The problem at this site was to cover a largely helical surface on which greasy side chains lie among charged ones, without burying a polar group that has no partner. The target was a BlaI/MecI/CopY family transcriptional regulator from Pseudobutyrivibrio, possibly a single domain of it, and the binder was a 93-residue miniprotein. Every structure and binding outcome here was predicted by computation, and none was measured in an assay.

Target sequence: MKKRRELKTREEALMNFLWKKAEPMTPNEMASELSEEGWSNVTVYKIVQALSEEGYLEIDSFEKAAKTYARRLVPSITKEEYYAGLLINKGFGSDAIAELTASFIGANKLKEKDKNQKVISKLEEVINQLKGEK

Starting binder: SELEKAIKDLRKAEKDAEDNGLSDDSIDKLIAAMRKAFKAAGISEDVTNEFLSIFKNYLKEYKEVMKNSGNKKEIEKVFIKFLEKLIKMFKED

A model of the two together, with the target as the first chain:
């Protein structure tokens, strides 16, 4: 399975637009609708290119245009798939839920205050990291 | 051991959720695996239910965010809230 880098702010906004639209669109159609929300056409084309290169968009079909064909694009993953992956990976890494469960079991079963404090400190560190994300 | 096996099964369920998303089936697998791990570790039903209640509420809030708007910052707020509830649970024990 191909891993994709995390979406940047404008990339996320365009992906959410496409997920909500729920139909294939050409870059020109995207630019037309997003111009009403203040997006420049240049910005839309740059973001579409970046998303395509990162594997977030795939070609659904081609629309006939003047002398060429325009690509109709769709998201290559669902909104649910993107945010589920983000959630699971960002806090603790790939084993976050298993590590949290094992840490809770260790702290609870042994009732050791030092182990409880280590788990608490780790959770607070993750919270601080998420609040400080750029 | 039974606990090591249960944690290994939980890692598998977590990997499956990463690869396929948080479907109802993925969530059921995660909850079942976590419950098996707590049982194997000898954790009481009361403590197990408290932990899983916090986790299930987190997943409910996650689904609401996804239904309405679904963006990174809102998902992170829900996750932070979940972690804060767990910290409170650890401190109260």
């Amino acid at each position: 399975m191909k891993k994709r880098r995390e979406l940047k702010t404008r990339e996320e906004a365009l992906m959410n637009f496409l997920w909500k639209k729920a139909e294939p669109m050409t870059p020109n159609e995207m630019a037309s609708e997003l111009s009403e929300e203040g997006w420049s056409n240049v910005t839309v084309y740059k973001i579409v290119q970046a998303l395509s290169e990162e594997g977030y968009l795939e070609i659904d079909s081609f629309e006939k245009a003047a002398k060429t064909y325009a690509r109709r694009l769709v998201p290559s993953i669902t909104k649910e798939e993107y945010y589920a992956g983000l959630l699971i990976n960002k806090g603790f890494g790939s084993d976050a839920i298993a590590e949290l469960t094992a840490s809770f079991i260790g702290a609870n079963k042994l009732k050791e205050k030092d182990k409880n404090q280590k788990v608490i400190s780790k959770l607070e560190e993750v919270i601080n990291q998420l609040k400080g994300e750029k | 051991s039974e606990l090591e096996k249960a944690i290994k099964d939980l890692r598998k369920a977590e990997k499956d959720a990463e690869d396929n998303g948080l479907s109802d089936d993925s969530i059921d697998k995660l909850i079942a695996a976590m419950r098996k791990a707590f049982k194997a570790a000898g954790i009481s039903e009361d403590v197990t239910n408290e932990f899983l209640s916090i986790f299930k509420n987190y997943l409910k809030e996650y689904k609401e965010v996804m239904k309405n708007s679904g963006n990174k910052k809102e998902i992170e707020k829900v996750f932070i809230k979940f972690l804060e509830k767990l910290i409170k649970m650890f401190k109260e024990d």

Each mutant was built on, and compared with, the best design so far, called the incumbent. Mutated residues belong to the binder, and the residues they touch belong to the target.

## Mutant 1

Tyr62 to Phe was made in the third helix of the starting design, which had no reliable pose from which to read contacts. The variant was predicted to bind more strongly, and it became the incumbent. Phe62 rested against target Phe92, suggesting that a ring without a hydroxyl was easier to bury.

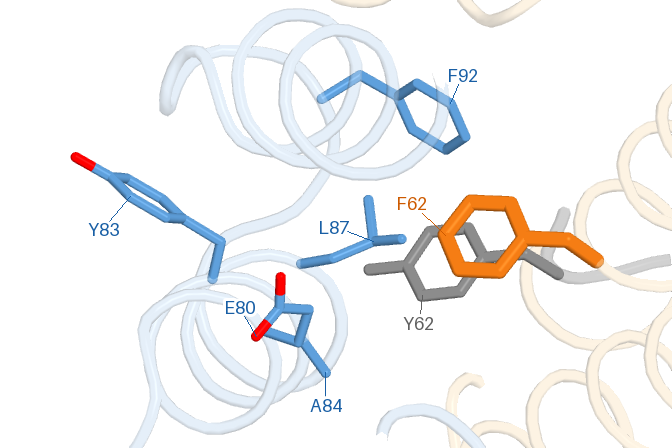
Tyr62 to Phe near target Tyr83, Leu87 and Phe92, with the old side chain gray, the new one orange and target residues blue. The close-ups each come from a single predicted structure, whose polar contacts are dashed; the text goes by what most predictions agree on, which may be fewer bonds.

## Mutant 2

Glu18 to Phe, Ile43 to Met, Ser69 to Asp and Met89 to Leu came together. Glu18 had hydrogen-bonded to the backbone of target Phe92, Ile43 had grazed Ile105, and the other two had no lasting partners. By the model's reckoning this was a stronger binder, and all four were kept.

The pose shifted. Phe18 lay against target Glu80, Ala84 and Ile97, Met43 and Leu89 both reached Phe104, and Asp69 formed a salt bridge with Lys20. Wider nonpolar coverage may have helped, but no single mutation could be credited.

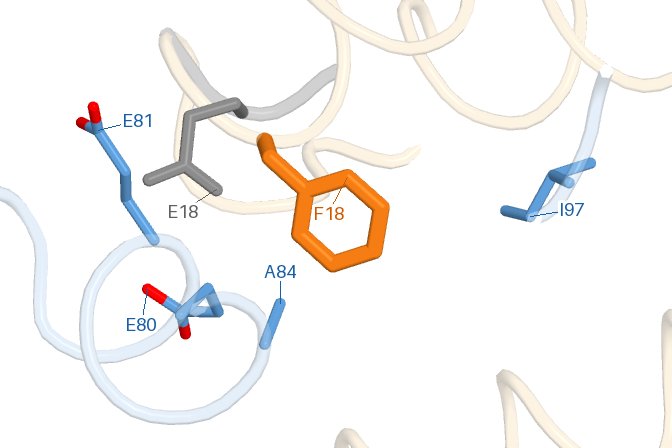
Glu18 to Phe near target Glu80, Ala84 and Ile97, with the old binder overlaid on the new pose.

## Mutant 3

Ile75 to Tyr enlarged a fourth-helix residue that leaned on target Tyr83. The predicted outcome was a less stable complex, and the mutant was dropped. Tyr75 still met Tyr83, but binder Met66 and Gly70 lost their hold on it, as though the ring had crowded them out.

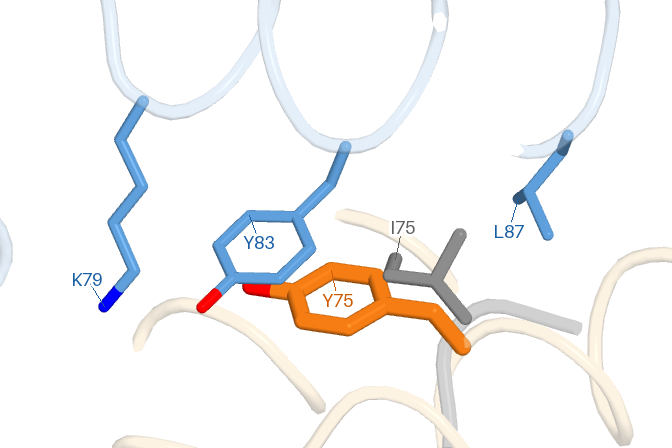
Ile75 to Tyr beside target Lys79, Tyr83 and Leu87.

## Mutant 4

Met66 to Arg was paired with Phe79 to Gln. Met66 had lain across target Lys79, Glu80 and Tyr83, and Phe79 against Leu87, Phe92 and Leu130. The modelled interaction was undermined, so neither was kept. Both replacements only brushed the target, and these polar groups were presumably poor substitutes for hydrophobic packing.

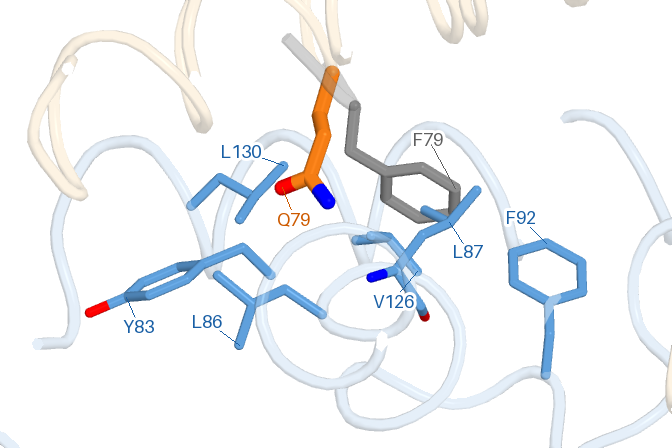
Phe79 to Gln among target Leu87, Phe92 and Leu130.

## Mutant 5

Arg11 to Lys and Ile75 to Val shortened two side chains. Arg11 had touched target Ala98 and formed a salt bridge with Asp95, while Ile75 sat on Tyr83. Relative to the incumbent, the pair made a better predicted binder and was adopted. Both residues kept their partners, so the contacts left the gain largely unexplained.

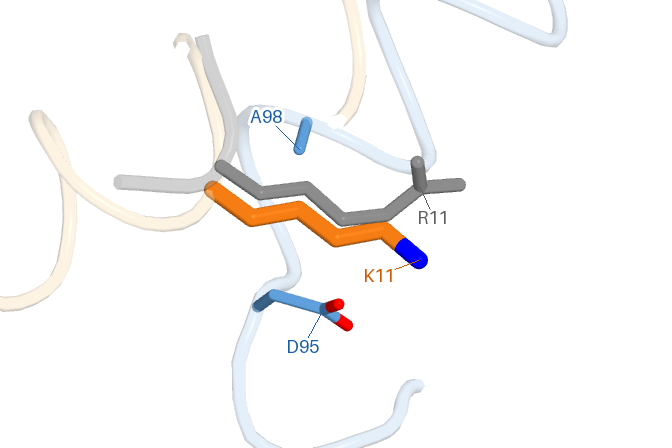
Arg11 to Lys beside target Asp95 and Ala98.

## Mutant 6

Ala41 to Gly and Ile87 to Val trimmed residues resting on target Ile105 and on Leu123 and Glu124, respectively. Computed affinity seemed to stay about where it was, and the incumbent remained. Gly41 nearly let go of Ile105, while Val87 kept both partners. Gains elsewhere, including a salt bridge from binder Lys91 to target Glu124, may have offset lost packing.

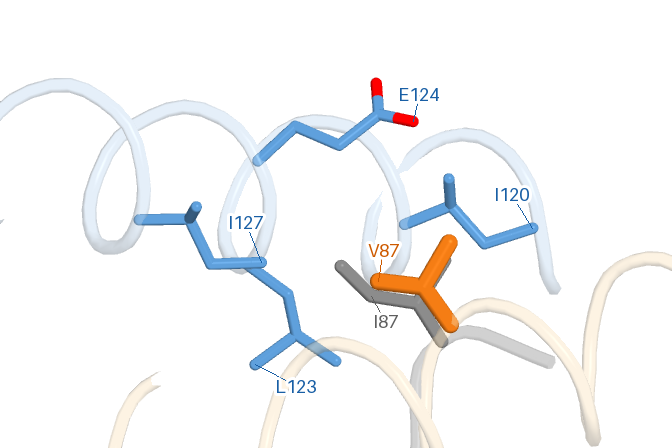
Ile87 to Val near target Leu123 and Glu124.

## Mutant 7

This mutant combined Phe18 to Ile, Asp19 to Lys, Asp69 to Ser and Gly70 to Lys. Phe18 had covered target Glu80, Glu81 and Ala84, with Asp19 near the like charge of Glu81. Asp69 had paired with Lys20, and Gly70 had made backbone hydrogen bonds with Asn16 and Tyr83. The variant was predicted to bind less strongly and was discarded.

Ile18 touched only target Ile88, and the loop lost the salt bridge and both Gly70 bonds. Those losses plausibly outweighed relieving the repulsion at position 19.

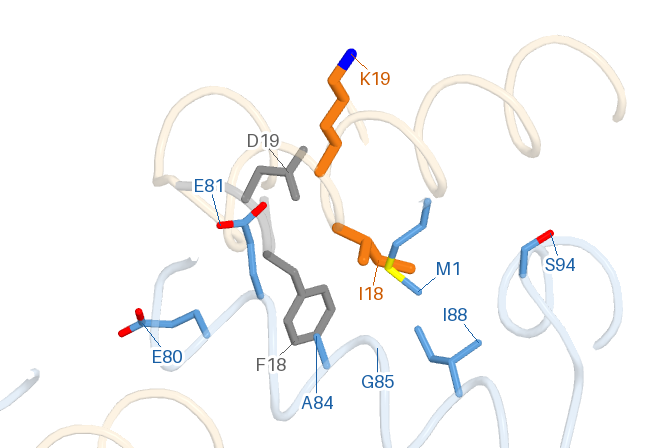
Phe18 to Ile and Asp19 to Lys near target Glu81, Ala84 and Ile88.

## Mutant 8

Val47 to Asp altered a contact with target Phe104, and Asp93 to Gln changed the binder's last residue, which had no regular partner. The model rated the variant a stronger binder, and it took over. Both new residues hydrogen-bonded to target Asn108, and Gln93 also lay against Phe104 and Ala107. Satisfying the exposed Asn108 amide was a likely benefit.

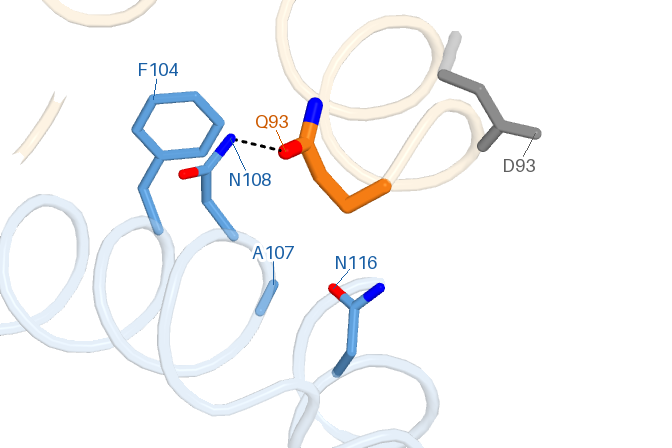
Asp93 to Gln near target Phe104, Ala107 and Asn108, with the old binder overlaid on the new pose.

## Mutant 9

Leu30 to Tyr came with Ile80 to Thr. Leu30 had made no consistent contact, whereas Ile80 lay on target Leu130 and Lys131. The pair destabilized the computed complex and was rejected. Tyr30 reached target Ile97, but binder Met34 lost it, and Thr80 touched only Ile127. The smaller, more polar threonine may have covered that helix less well.

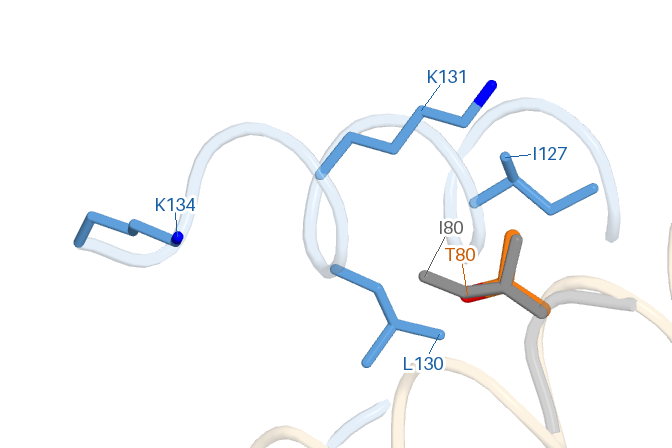
Ile80 to Thr near target Ile127, Leu130 and Lys131.

## Mutant 10

Val75 to Ile and Gln93 to Asp restored two starting residues. Val75 had touched target Tyr83 and Leu87, and Gln93 had touched Phe104, Ala107 and Asn108. The reversions weakened the predicted interaction and were set aside. Ile75 kept its partners, but Asp93 retained only the hydrogen bond to Asn108, hinting that glutamine's extra reach mattered.

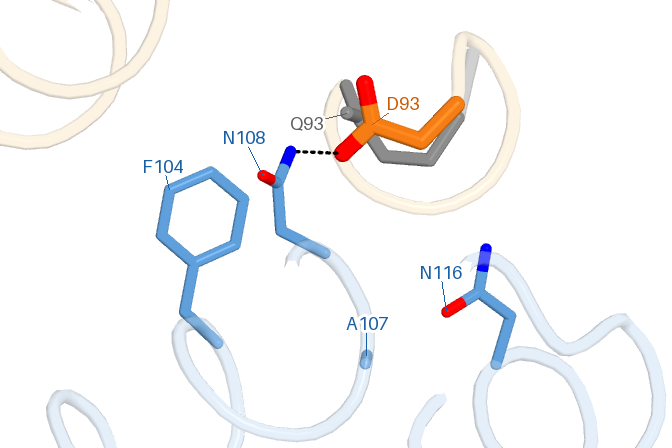
Gln93 to Asp beside target Phe104, Ala107 and Asn108.

## Mutant 11

Lys15 to Arg changed a first-helix residue with no persistent contact. It made a roughly equivalent binder in the model and was not retained. Arg15 merely skimmed target Ser94, apparently too little to matter.

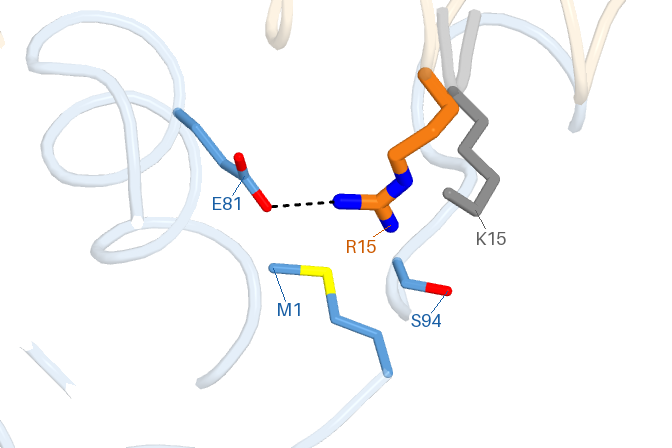
Lys15 to Arg near target Ser94, with the old binder overlaid on the new pose.

## Mutant 12

Leu59 to Val and Lys85 to Asp changed two helical residues that stayed clear of the target. Predicted affinity came out higher, and both were carried forward. Neither new residue made steady contact, but binder Phe79, Ile80 and Leu83 picked up target Ile88, Ile127 and Phe92, respectively. The effect was presumably indirect, perhaps a reseating of the fourth helix.

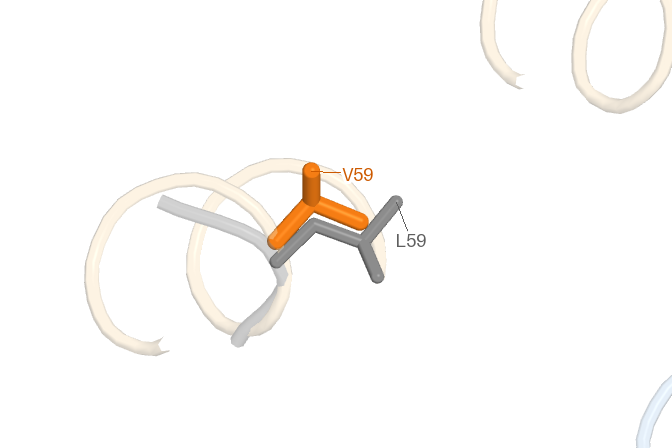
Leu59 to Val, with no target residue close enough to draw.

## Mutant 13

Glu14 to Gln was joined by Phe62 to Tyr. Glu14 had hydrogen-bonded to the backbone of target Ala96, Ile97 and Ala98, despite the nearby charge of Asp95. Phe62 had rested on Glu80, Tyr83 and Ala84. The variant was expected to bind less strongly and was dropped.

Gln14 kept those bonds, though a neutral amide may accept them less well than a carboxylate at the start of a helix. Tyr62 traded some packing for hydrogen bonds to the target backbone. Either could have been responsible, although Phe had also beaten Tyr in mutant 1.

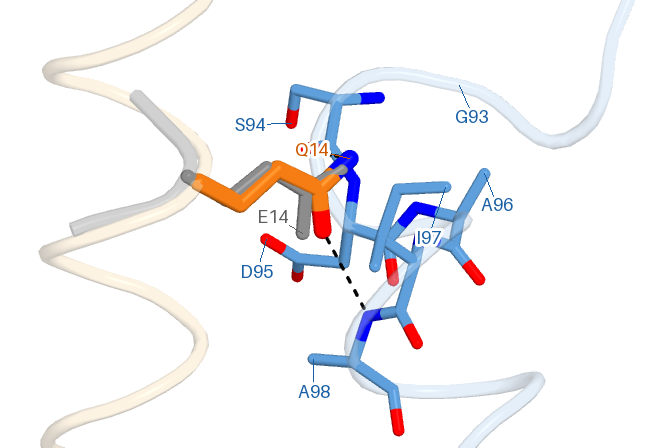
Glu14 to Gln beside target Asp95, Ala96, Ile97 and Ala98.

## Mutant 14

Gly21 to Ala and Phe38 to Trp both added bulk. Gly21 had hardly touched target Glu80 and Glu81, while Phe38 nestled among Thr101, Phe104 and Ile105. By the model's reckoning this was a far weaker binder, and the incumbent stood. Ala21 met target Thr78, Trp38 lost Ile105, and binder Gly42 lost its backbone bond to Lys109. The indole may have been too large, or the loop may have needed glycine's flexibility.

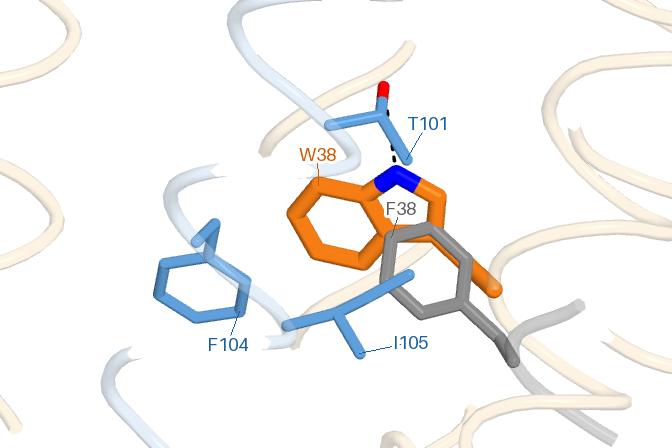
Phe38 to Trp among target Thr101, Phe104 and Ile105.

## Mutant 15

Phe79 to Leu removed a ring that contacted target Leu87, Ile88, Phe92 and Leu130. The predicted outcome was a more stable complex, and the mutant became the incumbent. Leu79 touched Lys90 and Leu130, while binder Phe18 and Tyr58 gained target Leu87. A smaller side chain that was still hydrophobic, unlike the earlier glutamine, may have let its neighbours settle closer.

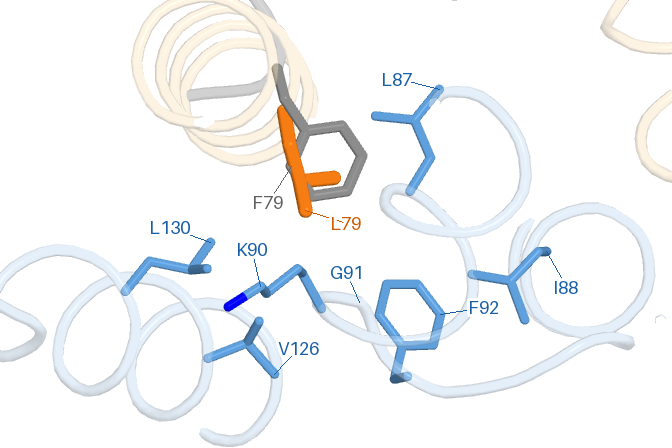
Phe79 to Leu near target Leu87, Lys90 and Leu130.

## Mutant 16

Ala37 to Phe was combined with Asn68 to Glu. Ala37 had grazed target Thr101 and Ile105, and Asn68 had a backbone hydrogen bond with Lys79. The modelled interaction was essentially undisturbed, and neither was adopted. Glu68 kept the bond and Phe37 covered Thr101, Ala102 and Ile105, but binder Phe90 lost target Leu100, possibly cancelling the gain.

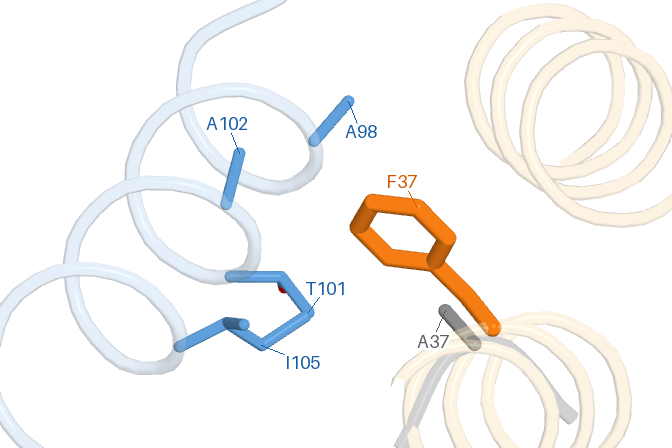
Ala37 to Phe near target Thr101, Ala102 and Ile105.

## Mutant 17

Leu89 to Ile moved a branch point in a residue lying on target Phe104. The predicted binder was about equal to the incumbent, which stayed. Ile89 made the same contact, so either aliphatic shape seemed adequate.

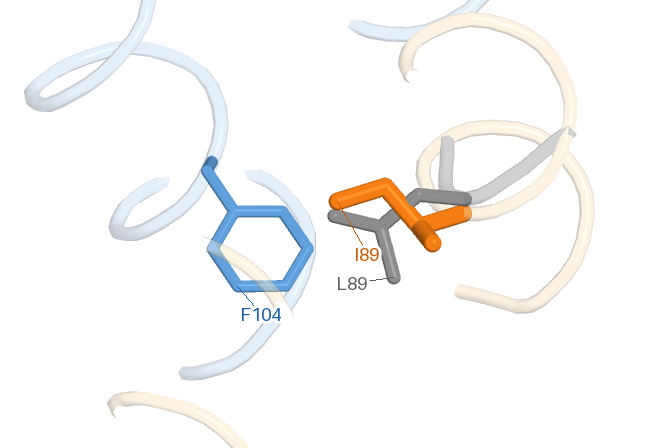
Leu89 to Ile beside target Phe104.

## Mutant 18

Phe18 to Lys replaced a ring resting on target Ala84, Leu87 and Ile88. Computed affinity appeared lower, and the mutation was rejected. Lys18 kept only Ile88 of the three and hydrogen-bonded to the Ser94 backbone, which was probably poor compensation for uncovering a hydrophobic patch.

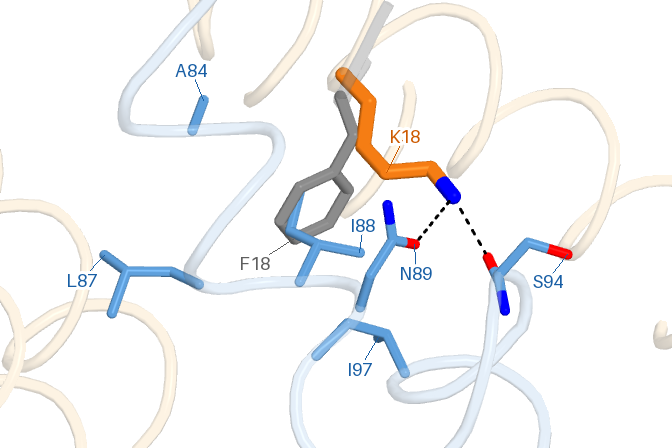
Phe18 to Lys near target Ala84, Leu87, Ile88 and Ser94.

## The final design

Mutant 15 was the best overall, carrying the mutations from mutants 1, 2, 5, 8 and 12 as well as its own. It was predicted to bind far better than the starting design, with a confidently modelled interface.

Final binder: SELEKAIKDLKKAEKDAFDNGLSDDSIDKLIAAMRKAFKAAGMSEDDTNEFLSIFKNYVKEFKEVMKNDGNKKEVEKVLIKFLEDLIKLFKEQ

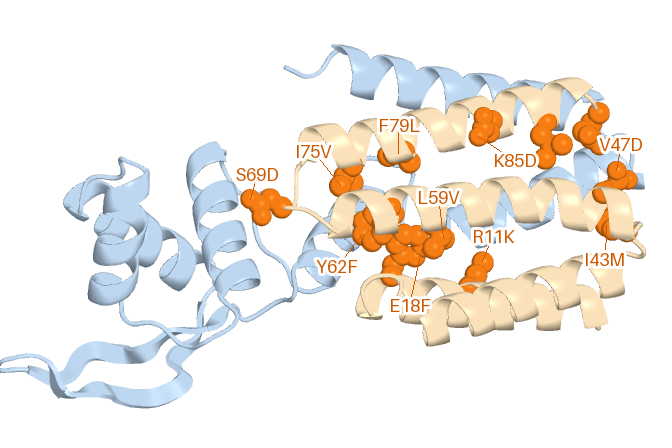
The whole final complex, with the target pale blue, the binder pale orange and side chains that differ from the start as orange spheres.

The predictions favored a broad hydrophobic face with carefully sized side chains. Over target Tyr83, Ala84, Leu87 and Ile88, they preferred phenylalanine at binder positions 18 and 62, supported by Met66 and a compact Val75. Leucine suited position 79, against target Leu130. Binder Phe38, Met43, Phe51, Leu89 and Phe90 surrounded target Phe104, although Phe51 and Phe90 were never varied.

Polar groups fitted where they had specific partners: binder Glu14 at the backbone of target Ala96 to Ala98, Asp47 and Gln93 at target Asn108, and Asp69 at target Lys20. The predictions argued against lysine at binder position 18 and tyrosine at 75. Less certainly, because these mutations came in groups, they disfavored polar residues at 66, 79 and 80, tryptophan at 38, and replacing the loop glycines at 21 and 70.